The starting design was a 119-residue nanobody (VHH), modelled against a largely helical site on a DUF3263 domain-containing protein from Microbacteriaceae. No experimental measurements were used, so all structures and binding effects here are computational predictions.

Target sequence: MTDLLSDREREILEFEARRPGHSSAKEEAIRGELQLTPARYYQLLDRVIDTKQALAADPMLVRRLRRIRDDAAARRAGRTALSAG

Starting nanobody: QLQLQESGPGLVKPSETLSLTCTVSGGSVSSGGYLWGWIRQPPGKGLEWIGHIDHSGSTEYEPSLENRVTISVDTSKNQFSLKLSSVTAADTAVYYCARESIIYGSIHRGQGTLVTVSS

Residues are numbered sequentially along each chain, not by an antibody scheme. The binder made most of its contacts through CDR3. Its Tyr104 lay against target Gly21, His22, Tyr42, Leu65 and Ile68, with hydrogen bonds to Glu16 and the Gly21 backbone, while its Ile103 rested on target Leu45, Asp46 and Arg69. Salt bridges joined binder Arg99 to target Glu27, and binder Glu100 to target Arg76 and Arg79. Outside CDR3, binder Ser31, Tyr34, Leu35, Trp49 and Pro63 met target Ala39, His22, Arg76, Arg79 and Thr80, respectively. Each candidate was compared with the reference, meaning the best design up to that point.

G105I was predicted to be harmful to binding. Binder Gly105, in CDR3, had only grazed target Ala72 and Arg75, and with isoleucine there the nanobody could not be placed reliably. A branched side chain may have crowded the target helix or restricted the loop's backbone.

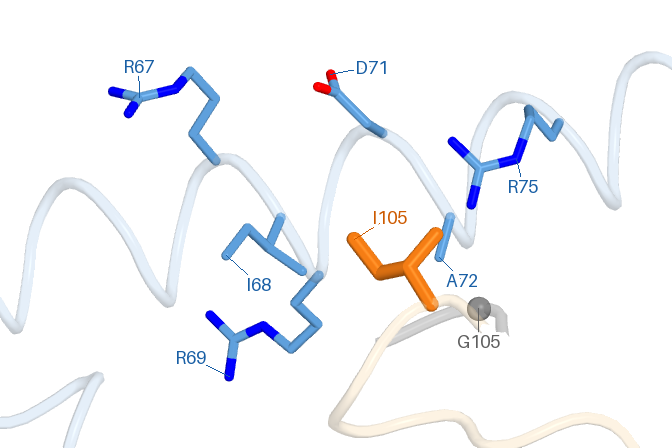
G105I laid onto the reference pose near target Ile68, Ala72 and Arg75, with the old residue gray, the new one orange and the target's residues blue. Only one of the repeated predictions is pictured each time, with dashes for its possible hydrogen bonds; a bond that most other predictions lack is treated as absent in the text.

Between I102Q and the reference, the predicted advantage went to the reference. Binder Ile102 had hydrogen-bonded to target Arg76 through its backbone, a bond that glutamine could in principle keep. The candidate's pose was uncertain, and the contacts did not explain the loss.

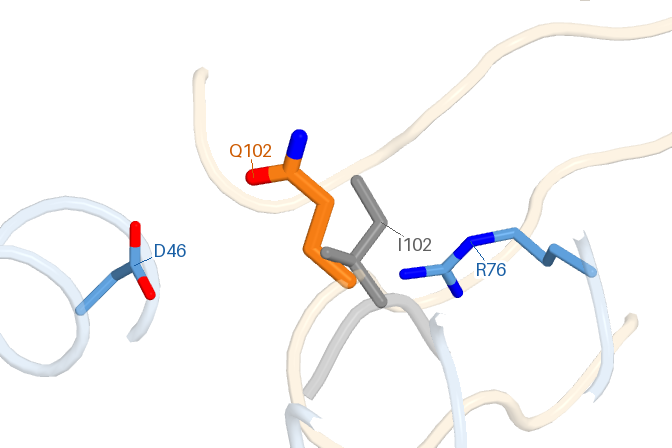
I102Q beside target Asp46 and Arg76.

I102V was predicted to strengthen binding, and this candidate became the reference. Valine kept the backbone hydrogen bond to target Arg76. Elsewhere, binder Glu62 gained a hydrogen bond to target Ser83, and binder Pro63 came against target Ser83 and Ala84. Shortening the side chain while keeping its branching may have let the nanobody settle a little differently.

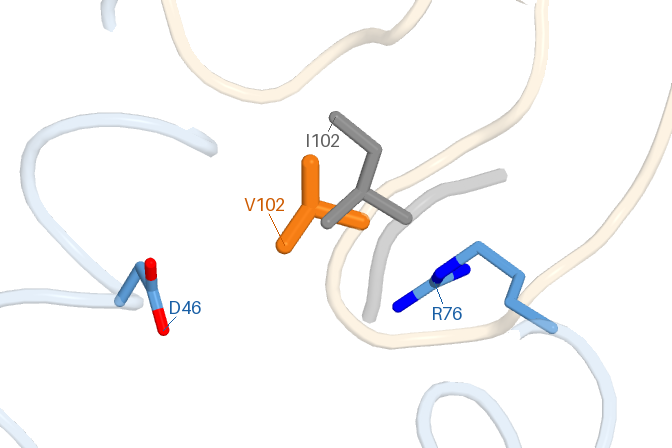
I102V beside target Asp46 and Arg76.

The L35H candidate was expected to bind far less tightly than the reference. Binder Leu35, in CDR1, had lain against target Arg76, whereas histidine left no dependable model of the complex. Leucine can cover the hydrocarbon stretch of an arginine, a job that a rigid, more polar ring may do poorly.

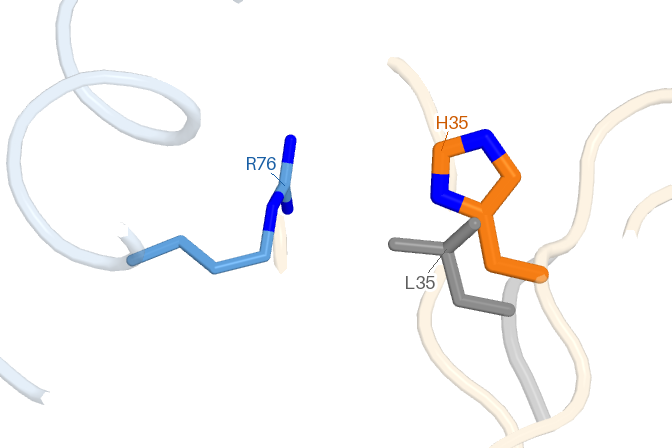
L35H next to target Arg76.

For predicted binding, G105M was very harmful. Binder Gly105 had been in faint contact with target Ala72, Arg75 and Arg76, and methionine left the docking unresolved. Since methionine is flexible and unbranched, branching alone was unlikely to explain the earlier result with isoleucine.

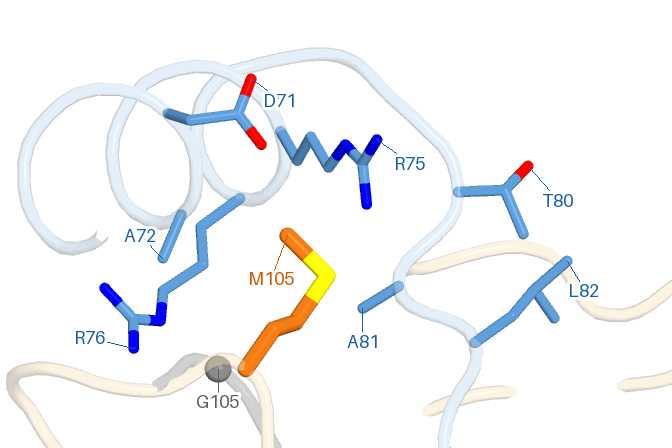
G105M near target Ala72, Arg75 and Arg76.

Against L35Y, the reference held a large computed advantage. The packing of binder Leu35 against target Arg76 again gave way to an uncertain pose. Both histidine and tyrosine had now fared badly, suggesting that this spot suited an aliphatic side chain better than a ring with polar atoms.

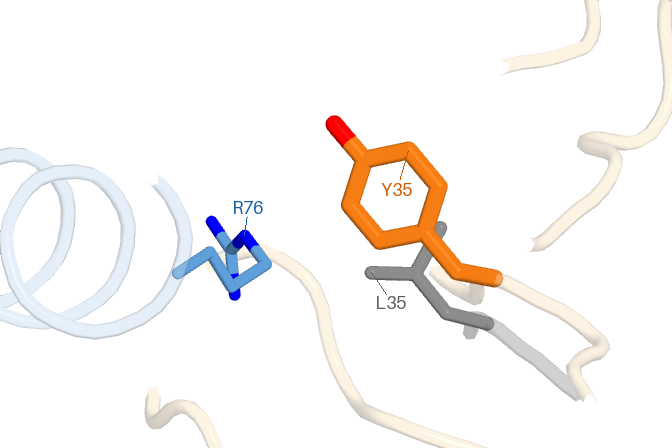
L35Y next to target Arg76.

Y104N was predicted to weaken binding sharply. Binder Tyr104 had nestled among target Gly21, His22, Tyr42 and Ile68 while hydrogen-bonding to Glu16 and the Gly21 backbone, but the asparagine candidate had no trustworthy placement. Asparagine can form hydrogen bonds, yet it was probably too short to reach those partners or fill the ring's space.

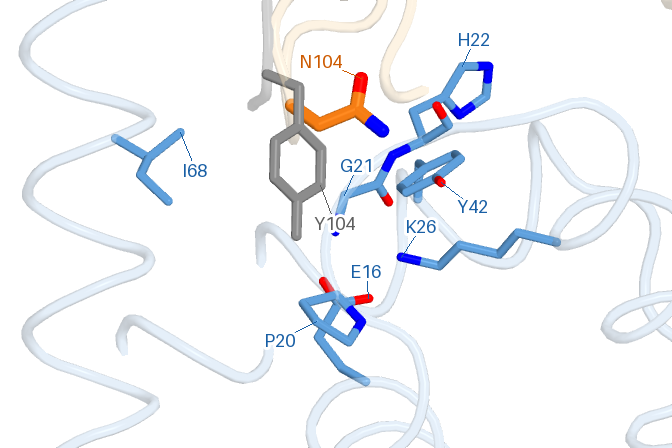
Y104N laid onto the reference pose among target Glu16, Gly21, His22, Tyr42 and Ile68.

The S101V candidate was expected to bind more tightly than the reference and replaced it, carrying I102V along. Binder Ser101 had only brushed target Arg76, whereas valine packed against target His22 and Tyr42. Covering those rings with a small nonpolar group plausibly accounted for the gain. The backbone of binder Tyr104 also gained a hydrogen bond to target Arg75, while binder Glu62 and Pro63 let go of target Ser83.

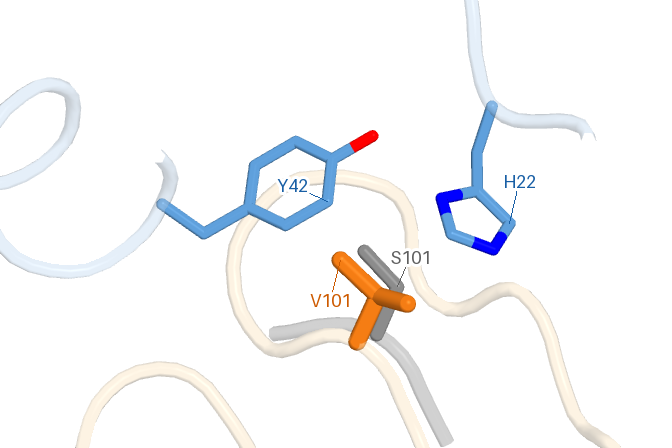
S101V with target His22 and Tyr42.

Tried on this new reference, Y104N was again very harmful to predicted binding. Binder Tyr104 had kept its side-chain hydrogen bonds and now also packed against target Glu16, but asparagine once more left the complex ill defined. The added packing from binder Val101 evidently could not make up for the tyrosine.

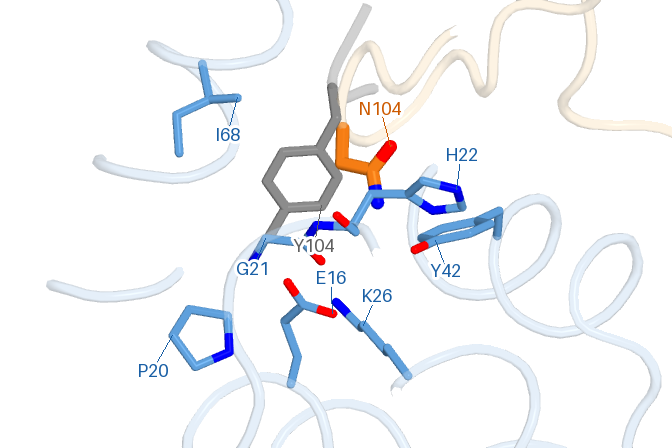
Y104N laid onto the reference pose near target Glu16, Gly21, His22, Tyr42 and Ile68.

The computed comparison of E100D with the reference went heavily to the reference. Binder Glu100 had packed against target Arg76 and formed salt bridges with both Arg76 and Arg79, of which aspartate kept only the Arg76 bridge. Binder Trp49 also lost target Thr80, although binder Val101 gained a backbone hydrogen bond to target Arg76. With the charge unchanged, the likely problem was the reach lost with one methylene group.

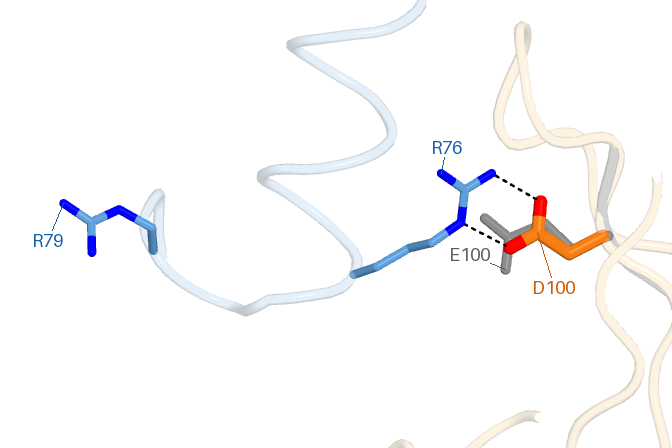
E100D with target Arg76 and Arg79.

V102Y was predicted to leave binding about the same, so valine stayed. Tyrosine kept the backbone hydrogen bond to target Arg76 and added packing against target Asp46, Arg69 and Arg76, while binder Tyr104 lost its packing against target Glu16. There was room for a large ring, but the extra contact brought no clear benefit.

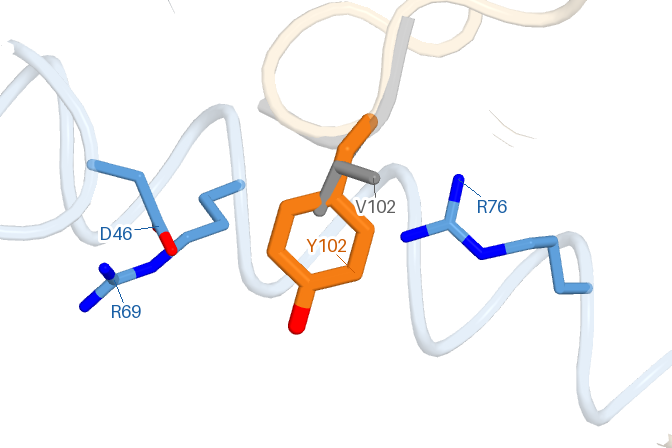
V102Y among target Asp46, Arg69 and Arg76.

The V101P candidate was expected to bind far less tightly than the reference. Binder Val101 had sat against target His22 and Tyr42, and no reliable arrangement emerged with proline. Although also small and nonpolar, proline restricts the backbone and removes its amide hydrogen, which may have distorted CDR3.

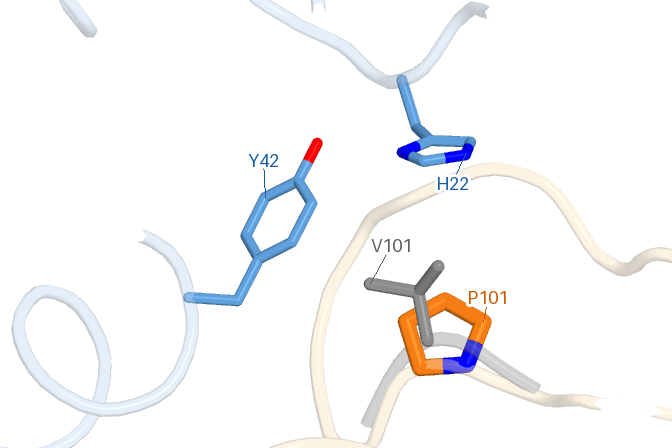
V101P laid onto the reference pose beside target His22 and Tyr42.

For predicted binding, V102Q was essentially inconsequential, and it was not kept. The backbone hydrogen bond to target Arg76 persisted, while binder Tyr104 again stopped packing against target Glu16. Glutamine here had hurt the starting design, so its effect seemed to depend on its surroundings, perhaps because binder Val101 now steadied the loop.

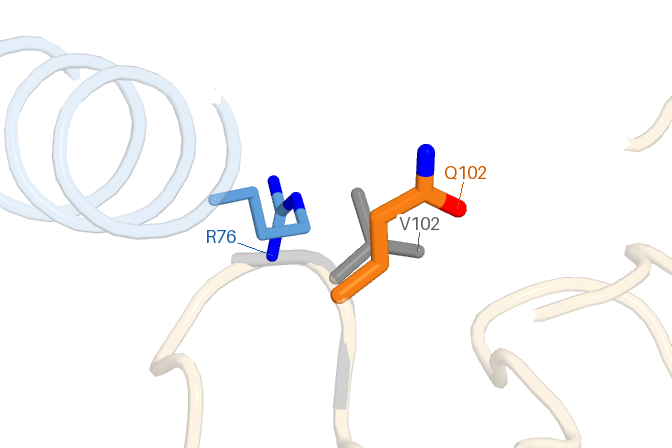
V102Q next to target Arg76.

S106D and the reference roughly tied in computed binding, and serine was retained. Both serine and aspartate at this CDR3 position lay against target His22. The added negative charge found no salt bridge, consistent with the neutral result.

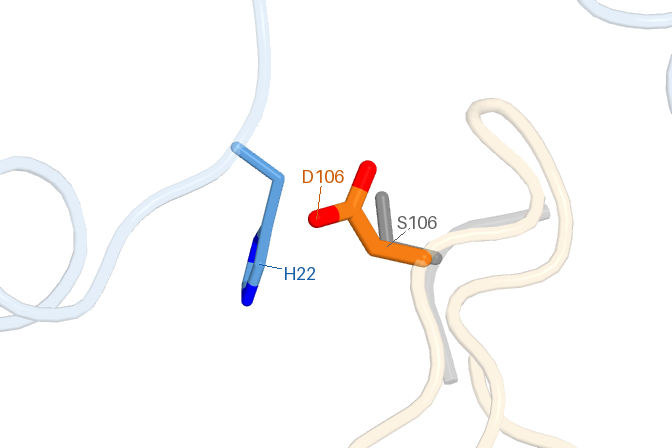
S106D next to target His22.

I103E was predicted to weaken binding. Binder Ile103 had packed against target Leu45, Asp46 and Arg69, whereas glutamate kept only the Arg69 packing and put its negative charge near Asp46. Repulsion and the loss of nonpolar contact probably both contributed. Binder Tyr104 also lost its backbone hydrogen bond to target Arg75, and binder Ser106 came away from target His22.

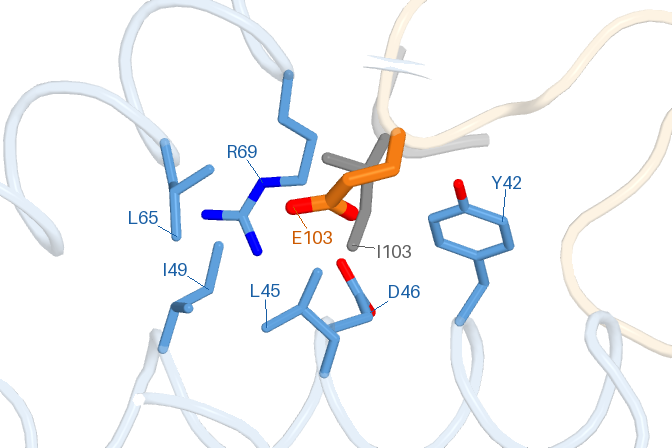
I103E among target Leu45, Asp46 and Arg69.

The I107Y candidate was expected to bind much less tightly than the reference. Binder Ile107 had only skimmed target Arg79, and tyrosine made no consistent target contact. However, binder Trp49 shifted from target Arg79 and Thr80 to Arg76 and Ala77, and binder Glu100 lost its salt bridge to target Arg79. The harm therefore appeared indirect, with the larger ring perhaps disturbing its neighbors.

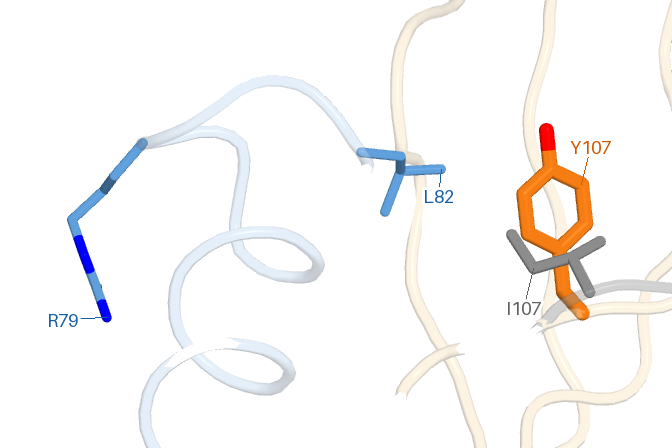
I107Y near target Arg79 and Leu82.

G105Y was harmful to modelled binding. Tyrosine packed against target Ala72, Arg75 and Arg76, which glycine had hardly reached, and binder Trp49 and Val102 gained contact with target Arg76 and Asp46, respectively. In exchange, target Arg79 lost both its packing with binder Trp49 and its salt bridge with binder Glu100, and binder Tyr104 lost its backbone bond to target Arg75. Making room for a side chain here seemed to cost more than it returned.

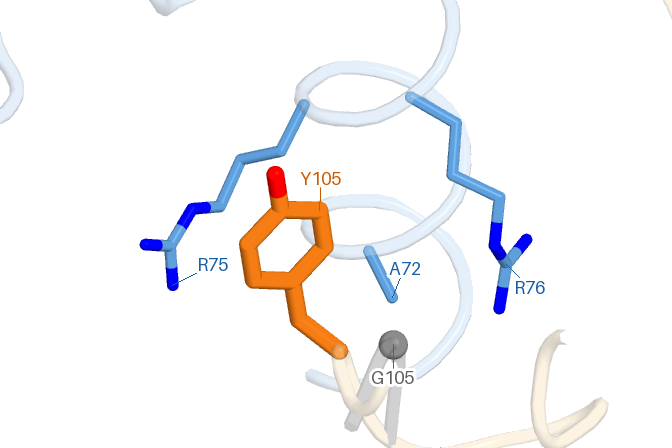
G105Y with target Ala72, Arg75 and Arg76.

Set against the reference, I103L had the predicted advantage and was carried forward. Leucine still packed against target Leu45 and Asp46 but no longer against Arg69. Binder Tyr34 lost contact with target Tyr42, and binder Tyr104 lost its backbone bond to target Arg75. These losses did not explain the improvement, though leucine's more distant branch point may have fitted the site with less strain.

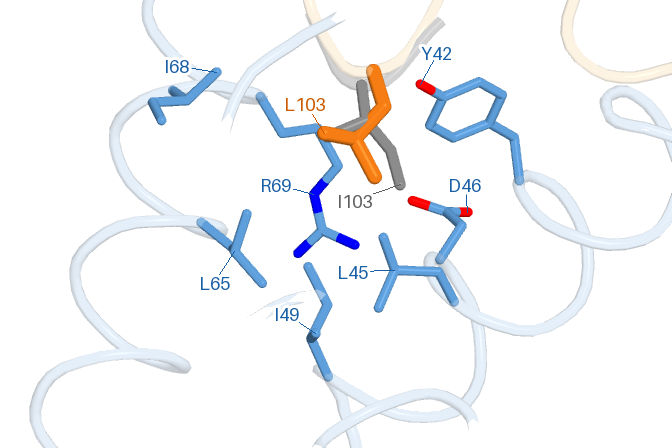
I103L among target Leu45, Asp46, Ile49, Leu65 and Arg69.

V101F was predicted to weaken binding greatly, and valine was retained. Phenylalanine still met target His22 and Tyr42, and binder Leu103 gained contact with target Arg69, but binder Tyr104 and Ser106 both lost their packing against target His22. The bulky ring probably took up space that these residues had shared.

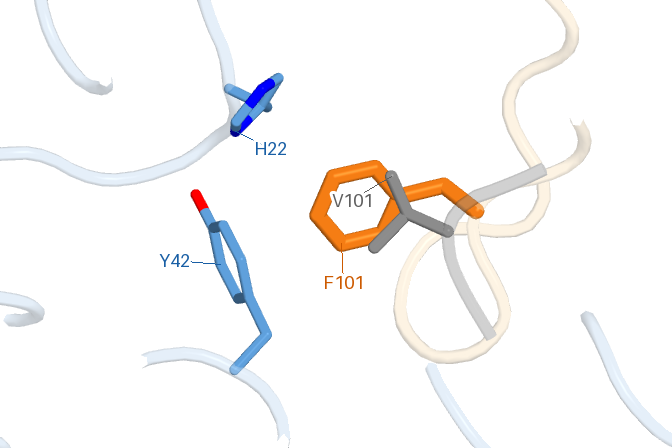
V101F with target His22 and Tyr42.

The best design overall was S101V+I102V+I103L, which had a confidently modelled interface and was predicted to bind far better than the starting nanobody.

Final sequence: QLQLQESGPGLVKPSETLSLTCTVSGGSVSSGGYLWGWIRQPPGKGLEWIGHIDHSGSTEYEPSLENRVTISVDTSKNQFSLKLSSVTAADTAVYYCAREVVLYGSIHRGQGTLVTVSS

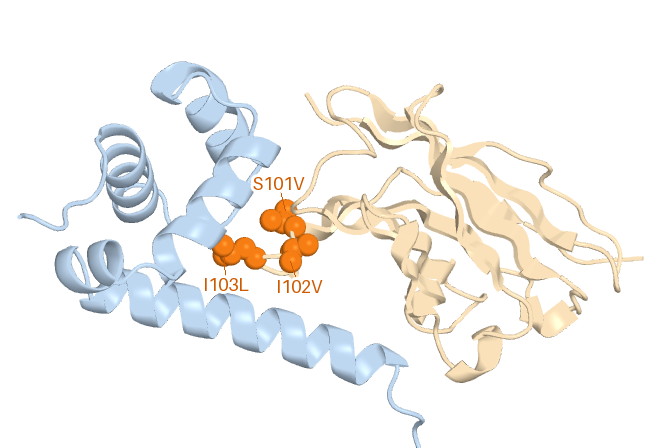
The final complex, with the target pale blue, the binder pale orange and the S101V+I102V+I103L side chains as orange spheres.

For this target, the predictions favored a closely fitted CDR3. Binder position 104 called for tyrosine, with its ring among target Gly21, His22, Tyr42 and Ile68 and its hydroxyl within reach of Glu16 and the Gly21 backbone. Binder position 101 did best with a compact nonpolar valine against target His22 and Tyr42, and position 103 with leucine against target Leu45 and Asp46. Binder position 100 favored glutamate, long enough to bridge target Arg76 and Arg79, with binder Leu35 and Trp49 lying against those same arginines. The salt bridge from binder Arg99 to target Glu27 was present in both the starting and final models, but neither Arg99 nor Trp49 was varied.

On the binder, position 102 bonded through its backbone and accepted valine, tyrosine or glutamine once Val101 was present, while position 106 accepted serine or aspartate. The predictions argued against replacing Gly105 with a bulky residue, shortening the side chain at 100 or 104, putting proline at 101, placing an acid at 103 beside target Asp46, or introducing the aromatic rings tried at 35, 101 and 107. They favored preserving the packing around target His22 and the salt bridge to target Arg79 over adding contacts at their expense.